Engineer: The target is a barstar (barnase inhibitor) from Microlunatus, possibly one domain of the protein, and the binder is a nanobody.

Target: MSGLRGGVRRVLGPAEEVGALLAEDGWDVGLVPRAGDDAALWDGLTSALALPGWFGRNLDALEEALHDLERPTALVVAAWWAYATARPDRWASLLELLTGRSAEEPPLLVVLAD

Starting nanobody: QVQLVESGGGLVQAGGSLRLSCTASGYTDEIDLLAWYRQAPGKERELVAAIADFGSTKYADSVKGRFTISRDNTKNTVSLQMDSLKPEDTAVYYCNAMNLEDEEGRVQLFWGQGTQVTVSS

Predicted structure:
Amino acid sequence: MSGLRGGVRRVLGPAEEVGALLAEDGWDVGLVPRAGDDAALWDGLTSALALPGWFGRNLDALEEALHDLERPTALVVAAWWAYATARPDRWASLLELLTGRSAEEPPLLVVLAD
Amino acid sequence: QVQLVESGGGLVQAGGSLRLSCTASGYTDEIDLLAWYRQAPGKERELVAAIADFGSTKYADSVKGRFTISRDNTKNTVSLQMDSLKPEDTAVYYCNAMNLEDEEGRVQLFWGQGTQVTVSS
Repeated sequence: MSGLRGGVRRVLGPAEEVGALLAEDGWDVGLVPRAGDDAALWDGLTSALALPGWFGRNLDALEEALHDLERPTALVVAAWWAYATARPDRWASLLELLTGRSAEEPPLLVVLAD
Repeated sequence: QVQLVESGGGLVQAGGSLRLSCTASGYTDEIDLLAWYRQAPGKERELVAAIADFGSTKYADSVKGRFTISRDNTKNTVSLQMDSLKPEDTAVYYCNAMNLEDEEGRVQLFWGQGTQVTVSS
């Protein structure tokens, strides 16, 4: 595990640059692009985590997928406030789920890029 | 413990102006995201404008160029200057505050009670 630690962090730098630094540190990096609605959010999560076509695109399915991670994983969420303002209650539920997983092994790091 | 106190709503003629204000009391740290939403009868609540602690703003297309959001981080106050008001701007306007906890990532989400804005033709 090379000392990699999960958690949730907020950063100012561009998401792509943060992702590149995390990859150099040994993380499997998934980039979630700016998402202005639910469809864009679930597309981004599916792509960032390389989820299969049968992925259910809901929080329960995501929780299961996150438990199946086999390597230290970093999710870098670009322009996090776009979805947060579009769906504030759903954003809160998503972030609470991610925070819970970030305390488990293998490490999940969630990076919220402004 | 955090309370959002809204003011500035009312009745105004089309073409007029109103300024809404909202202060988050009971919280001493800078709030990450402040926003105004509105809900007209029979419609879903929609984002009107948002402003982040880092200064970026977002506006609904229907209000761009007419509404201006601003914040005073020292008082955790958000304001919405509404110019060139139209009857379709009639709605209850809600202040919203969102704050992220540091390493826990827990979202604190607070809503105001809403203030009525009515624009007569």

Where is the site?

Analyst: It spans the target's helical surface around W81, T85, P88 and W91, plus a neighbouring strand carrying R10. Numbering is sequential along each chain, with no antibody scheme. All structures and binding outcomes here come from a model, not from measurement. The parent is always the best design so far.

Engineer: I only have budget for variants that improve binding. Does D53S with T57H qualify?

Analyst: It doesn't; predicted binding is about flat. In CDR2, serine gives up D53's salt bridge to the target's R10, while position 57 only grazes the target's W81 either way. That bridge looks dispensable, perhaps because the binder's D32 also pairs with R10. The parent stays.

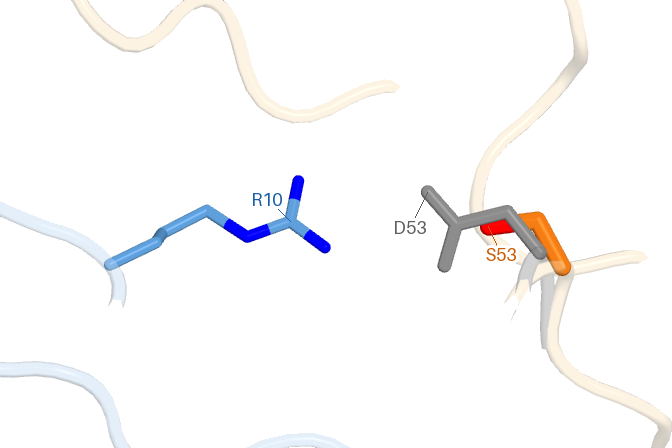
D53S beside the target's R10, with the old side chain gray, the new one orange and target residues blue. The close-ups each come from a single predicted structure, whose polar contacts are dashed; some don't hold up in repeat predictions, and the text doesn't count them.

Engineer: I'm deciding whether to order S56R with M98F. Does it bind better or worse than the parent?

Analyst: Better; predicted binding improves. Position 56 stays against the target's W81. In CDR3, M98 touches the target's A84, P88 and W91, whereas F98 meets W80, W91 and L95. A rigid ring plausibly suits those hydrophobic neighbours, though this variant can't separate the two substitutions. Both carry forward.

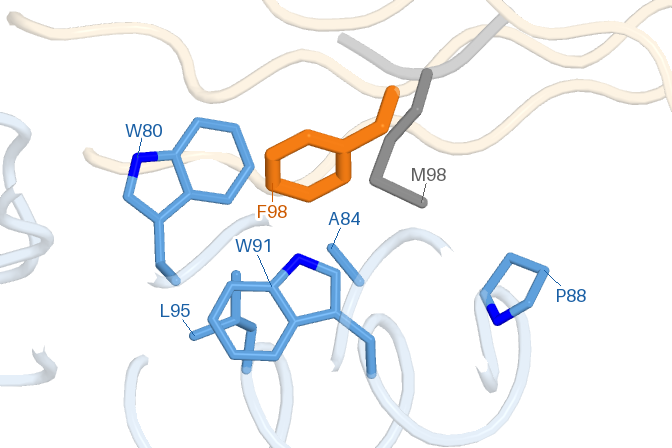
M98F with the target's W80, A84, P88, W91 and L95.

Engineer: Does A50R with A52R bring about stronger binding?

Analyst: No, predicted binding weakens sharply, and the model finds no reliable way to seat the nanobody. Both CDR2 alanines lie near the target's W81, with A52 resting against it. Two long, charged side chains probably crowd that surface, but there are no dependable contacts to check.

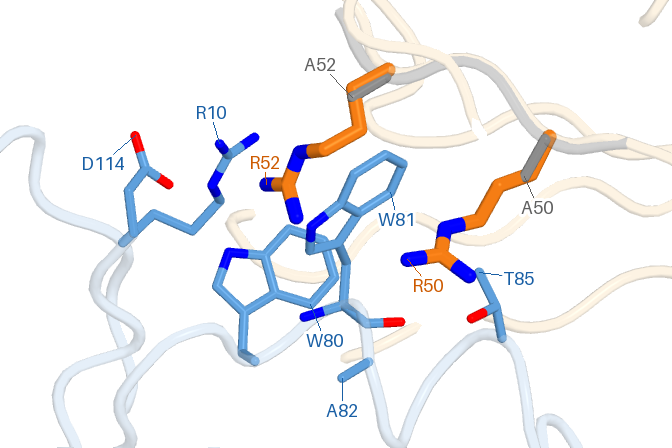
A50R and A52R laid onto the parent's pose, near the target's R10, W80, W81 and T85.

Engineer: Assume L100I and V107T are introduced. Is binding predicted to drop?

Analyst: Yes, it is. In CDR3, L100 lies along the target's V8 and R9, while isoleucine shifts to R10, L95 and L112. V107 covers the target's A92, L95 and E96, and threonine keeps only L95. Either the altered branching or the added polarity could spoil the fit.

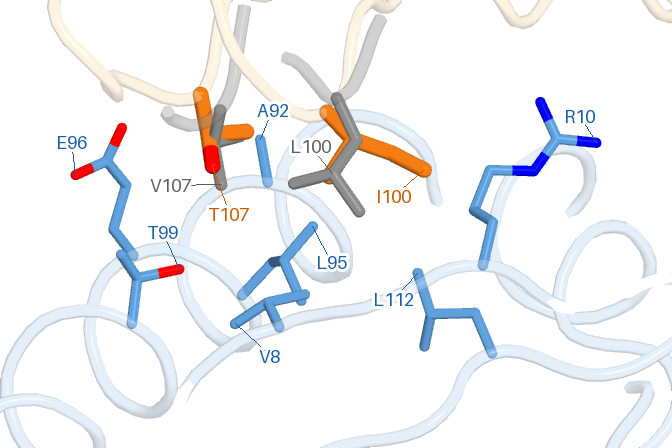
L100I and V107T with the target's V8, R10, A92, L95, E96 and L112.

Engineer: Suppose G105A goes into the parent. What happens?

Analyst: Probably little change in binding, the model says. The backbone of G105, in CDR3, hydrogen-bonds to the target's T99, which alanine only brushes. That bond seems to matter little, and glycine stays for now.

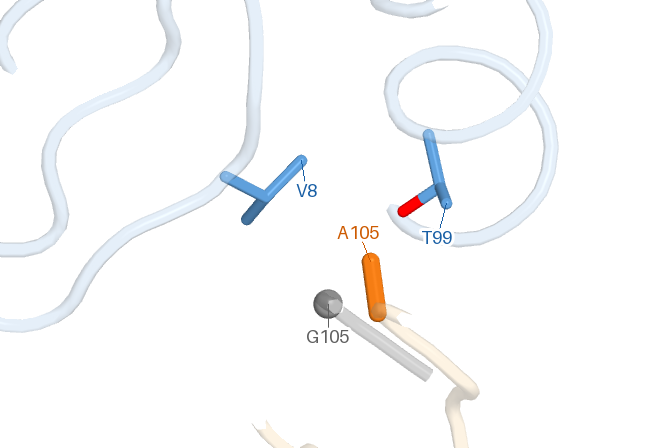
G105A near the target's V8 and T99.

Engineer: If F54L is the only difference from the parent, does binding remain the same?

Analyst: Yes, it is expected to stay about level. Both side chains rest on the target's loop residue L12, so this CDR2 contact apparently needs no ring. The parent keeps F54.

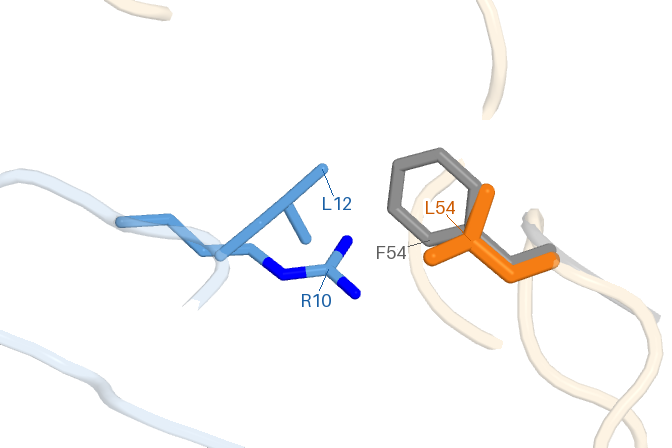
F54L with the target's R10 and L12.

Engineer: Does D102E with G105N earn a place in my budget?

Analyst: It does; predicted binding goes up. The binder's D102 has no lasting contact, but glutamate, one carbon longer, reaches the target's R9 and hydrogen-bonds to the R10 backbone. N105 lies against the target's T99, replacing glycine's backbone bond. Extra reach may explain the gain, though neither substitution is isolated. This becomes the parent.

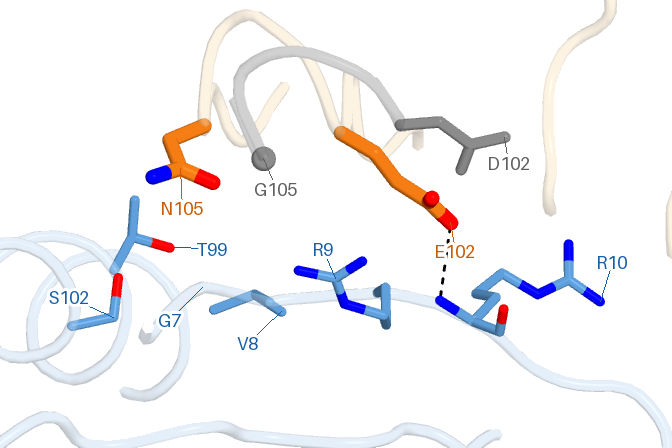
D102E and G105N with the target's V8, R9, R10, T99 and S102.

Engineer: Before I order R56I with L100V, is it better or worse?

Analyst: Worse; predicted binding drops. In this parent, R56 touches the target's W81 and forms a salt bridge with D114, which isoleucine cannot do. The shorter V100 keeps the target's V8 but loses R9. The binder's D32 also loses its bridge to R10, so several losses could contribute.

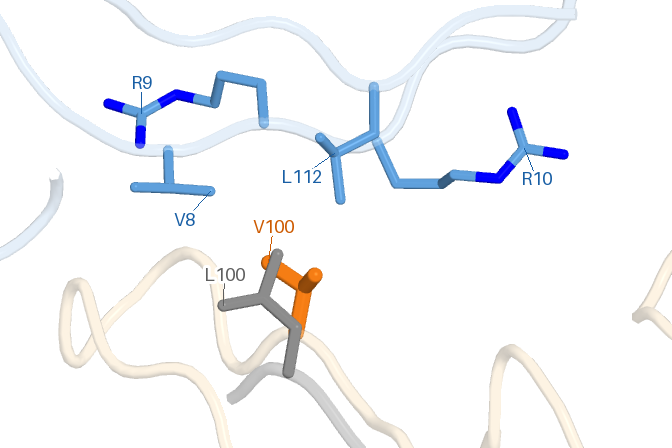
L100V with the target's V8, R9, R10 and L112.

Engineer: Does D32W with L100S strengthen binding?

Analyst: No, computed binding is far weaker. In CDR1, tryptophan lies against the target's R10 and W80 but forfeits the salt bridge. The small, polar S100 leaves the target's V8 and R9, and the binder's E102 loses its hold on that strand too. The added bulk seems a poor trade for those contacts.

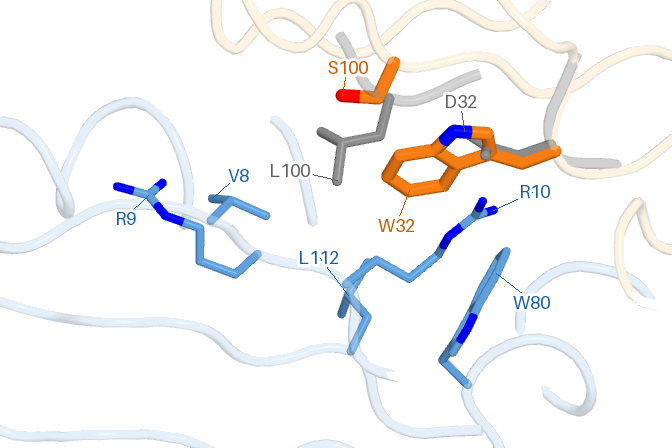
D32W and L100S with the target's V8, R9, R10 and W80.

Engineer: Assume F98N and L100V go in. Is a drop predicted?

Analyst: Yes, a large one. Asparagine loses the target's W80 and only skims W91 and L95, while V100 again misses R9. The binder's K58 also lets go of the target's W81 and T85. A small amide probably can't fill the ring's place, although valine may share the blame.

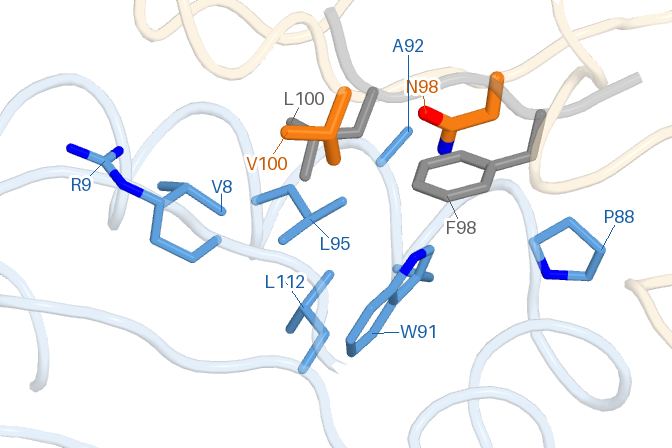
F98N and L100V with the target's V8, R9, P88, W91, A92 and L95.

Engineer: Suppose F98Q is introduced alone. What happens to binding?

Analyst: It is predicted to weaken greatly. Glutamine hydrogen-bonds to the backbone of the target's A84 but abandons W80, W91 and L95. This isolates position 98, and suggests that a polar bond cannot replace the ring's hydrophobic contact.

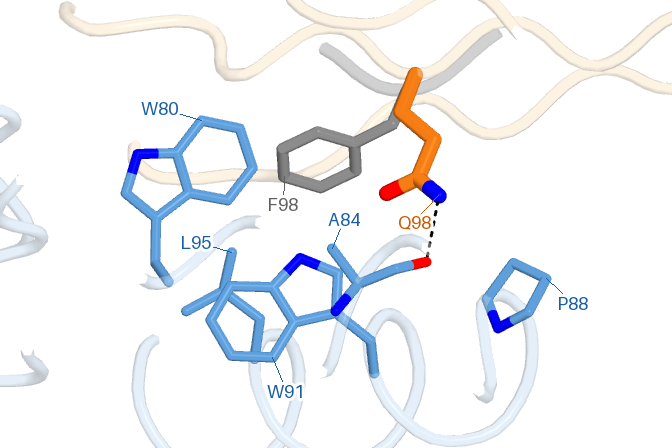
F98Q with the target's W80, A84, P88, W91 and L95.

Engineer: With K58Y and L109K as the only differences, does binding remain the same?

Analyst: No, it falls steeply in the prediction. Tyrosine at CDR2 position 58 touches the target's T85 and A86 and removes a like charge near R34, but loses the W81 contact and the hydrogen bond to T85. In CDR3, K109 gains a salt bridge with the target's E96 while leaving P88 and D89. Better charge pairing apparently doesn't repay the lost fit.

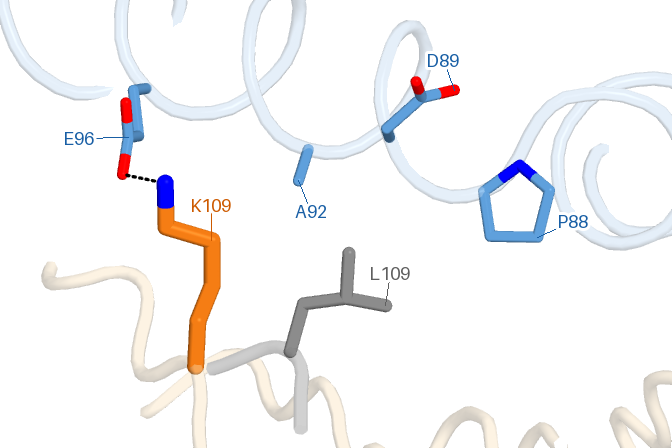
L109K with the target's P88, D89, A92 and E96.

Engineer: Does F98I with L109M qualify for the budget?

Analyst: It doesn't; predicted binding goes down a long way. Methionine retains leucine's contacts with the target's P88, D89 and A92. Isoleucine merely grazes the target's A84 and W91, losing W80 and L95. That makes position 98 the likelier cause, and suggests hydrophobicity without the right size and shape is insufficient.

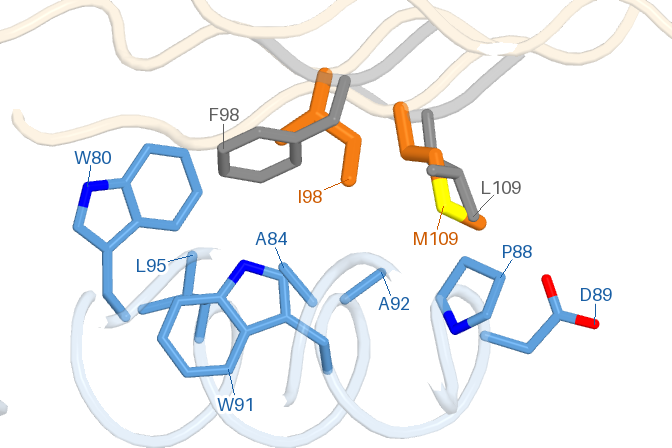
F98I and L109M with the target's W80, A84, P88, D89, W91, A92 and L95.

Engineer: I'm weighing an order for A52L. Better or worse than the parent?

Analyst: Better; modelled binding improves. Alanine touches only the target's W81, whereas leucine reaches W80 as well, and the binder's A50 settles against W81. Given the arginine pair's outcome, this spot seems to welcome moderate, nonpolar bulk. L52 carries forward.

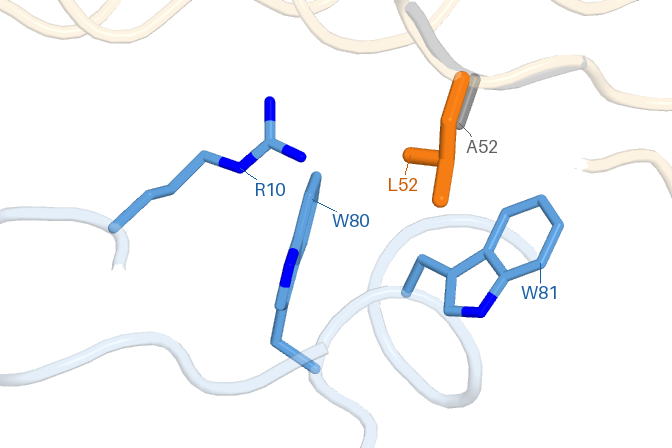
A52L with the target's R10, W80 and W81.

Engineer: Does D32A with T57F bring stronger binding?

Analyst: No, predicted binding is much weaker. Alanine sits by the target's R10 and W80 without a salt bridge, and F57 loses even threonine's faint touch on W81. The binder's L33, A50 and L52 also shed tryptophan contacts. Both D32 replacements coincide with large losses, which points to its charge, though each has a companion substitution.

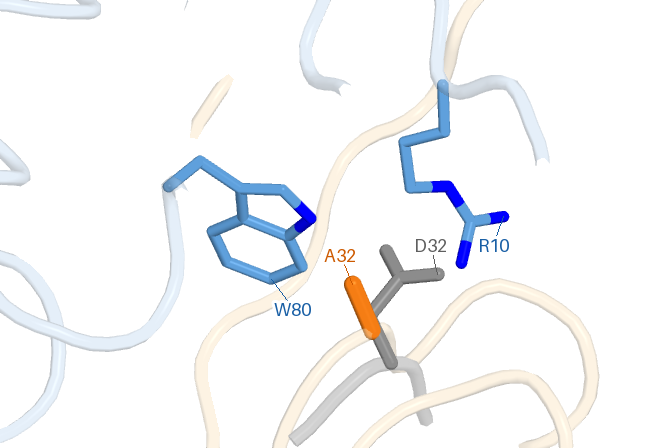
D32A with the target's R10 and W80.

Engineer: Assume F54N and F98W are introduced. Is binding predicted to drop?

Analyst: No, it is predicted to stay about level. F54 rests on the target's D114 in this parent, and asparagine hydrogen-bonds to it instead. W98 keeps the target's W80, W91 and L95 and adds L112. The larger ring seems tolerated, but the new contacts bring no net gain, so the parent stays.

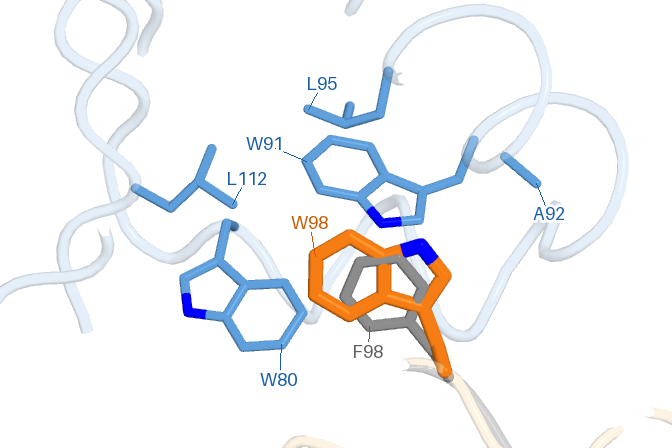
F98W with the target's W80, W91, A92, L95 and L112.

Engineer: Which design is best overall?

Analyst: The one carrying S56R, M98F, D102E, G105N and A52L. It is predicted to bind far better than the start, with a confidently modelled interface.

Final nanobody: QVQLVESGGGLVQAGGSLRLSCTASGYTDEIDLLAWYRQAPGKERELVAAILDFGRTKYADSVKGRFTISRDNTKNTVSLQMDSLKPEDTAVYYCNAFNLEEEENRVQLFWGQGTQVTVSS

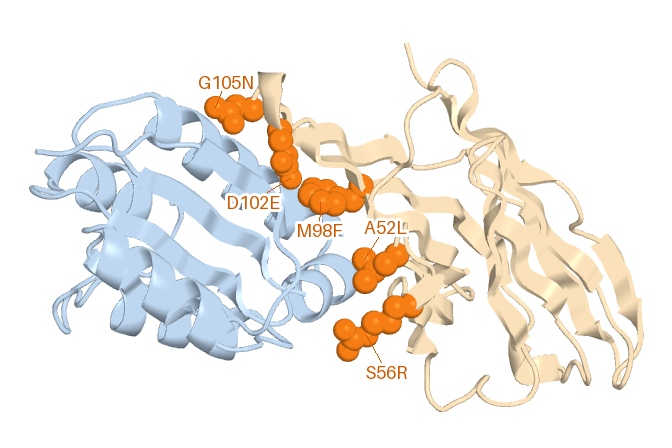
The final complex, with the target pale blue, the binder pale orange and side chains that differ from the start as orange spheres.

Engineer: What does this target want from a binder?

Analyst: The predictions favor hydrophobic cover for its tryptophans: an aromatic ring at binder position 98 against W80, W91 and L95, and leucine at 52 against W80 and W81. Along the target's strand, they favor D32 paired with R10, L100 on V8 and R9, and glutamate at 102 reaching the backbone. They also support keeping R56 and K58 by the target's W81, N105 from the improved pair, and nonpolar V107 and L109 along the helix around A92. Evidence beyond positions 52 and 98 comes largely from paired substitutions.

Binder positions 53 and 54 look more forgiving. The predictions argue against amides or isoleucine at 98, arginines at 50 and 52 together, shortening L100, removing D32's charge, and giving up close packing for a new polar bond.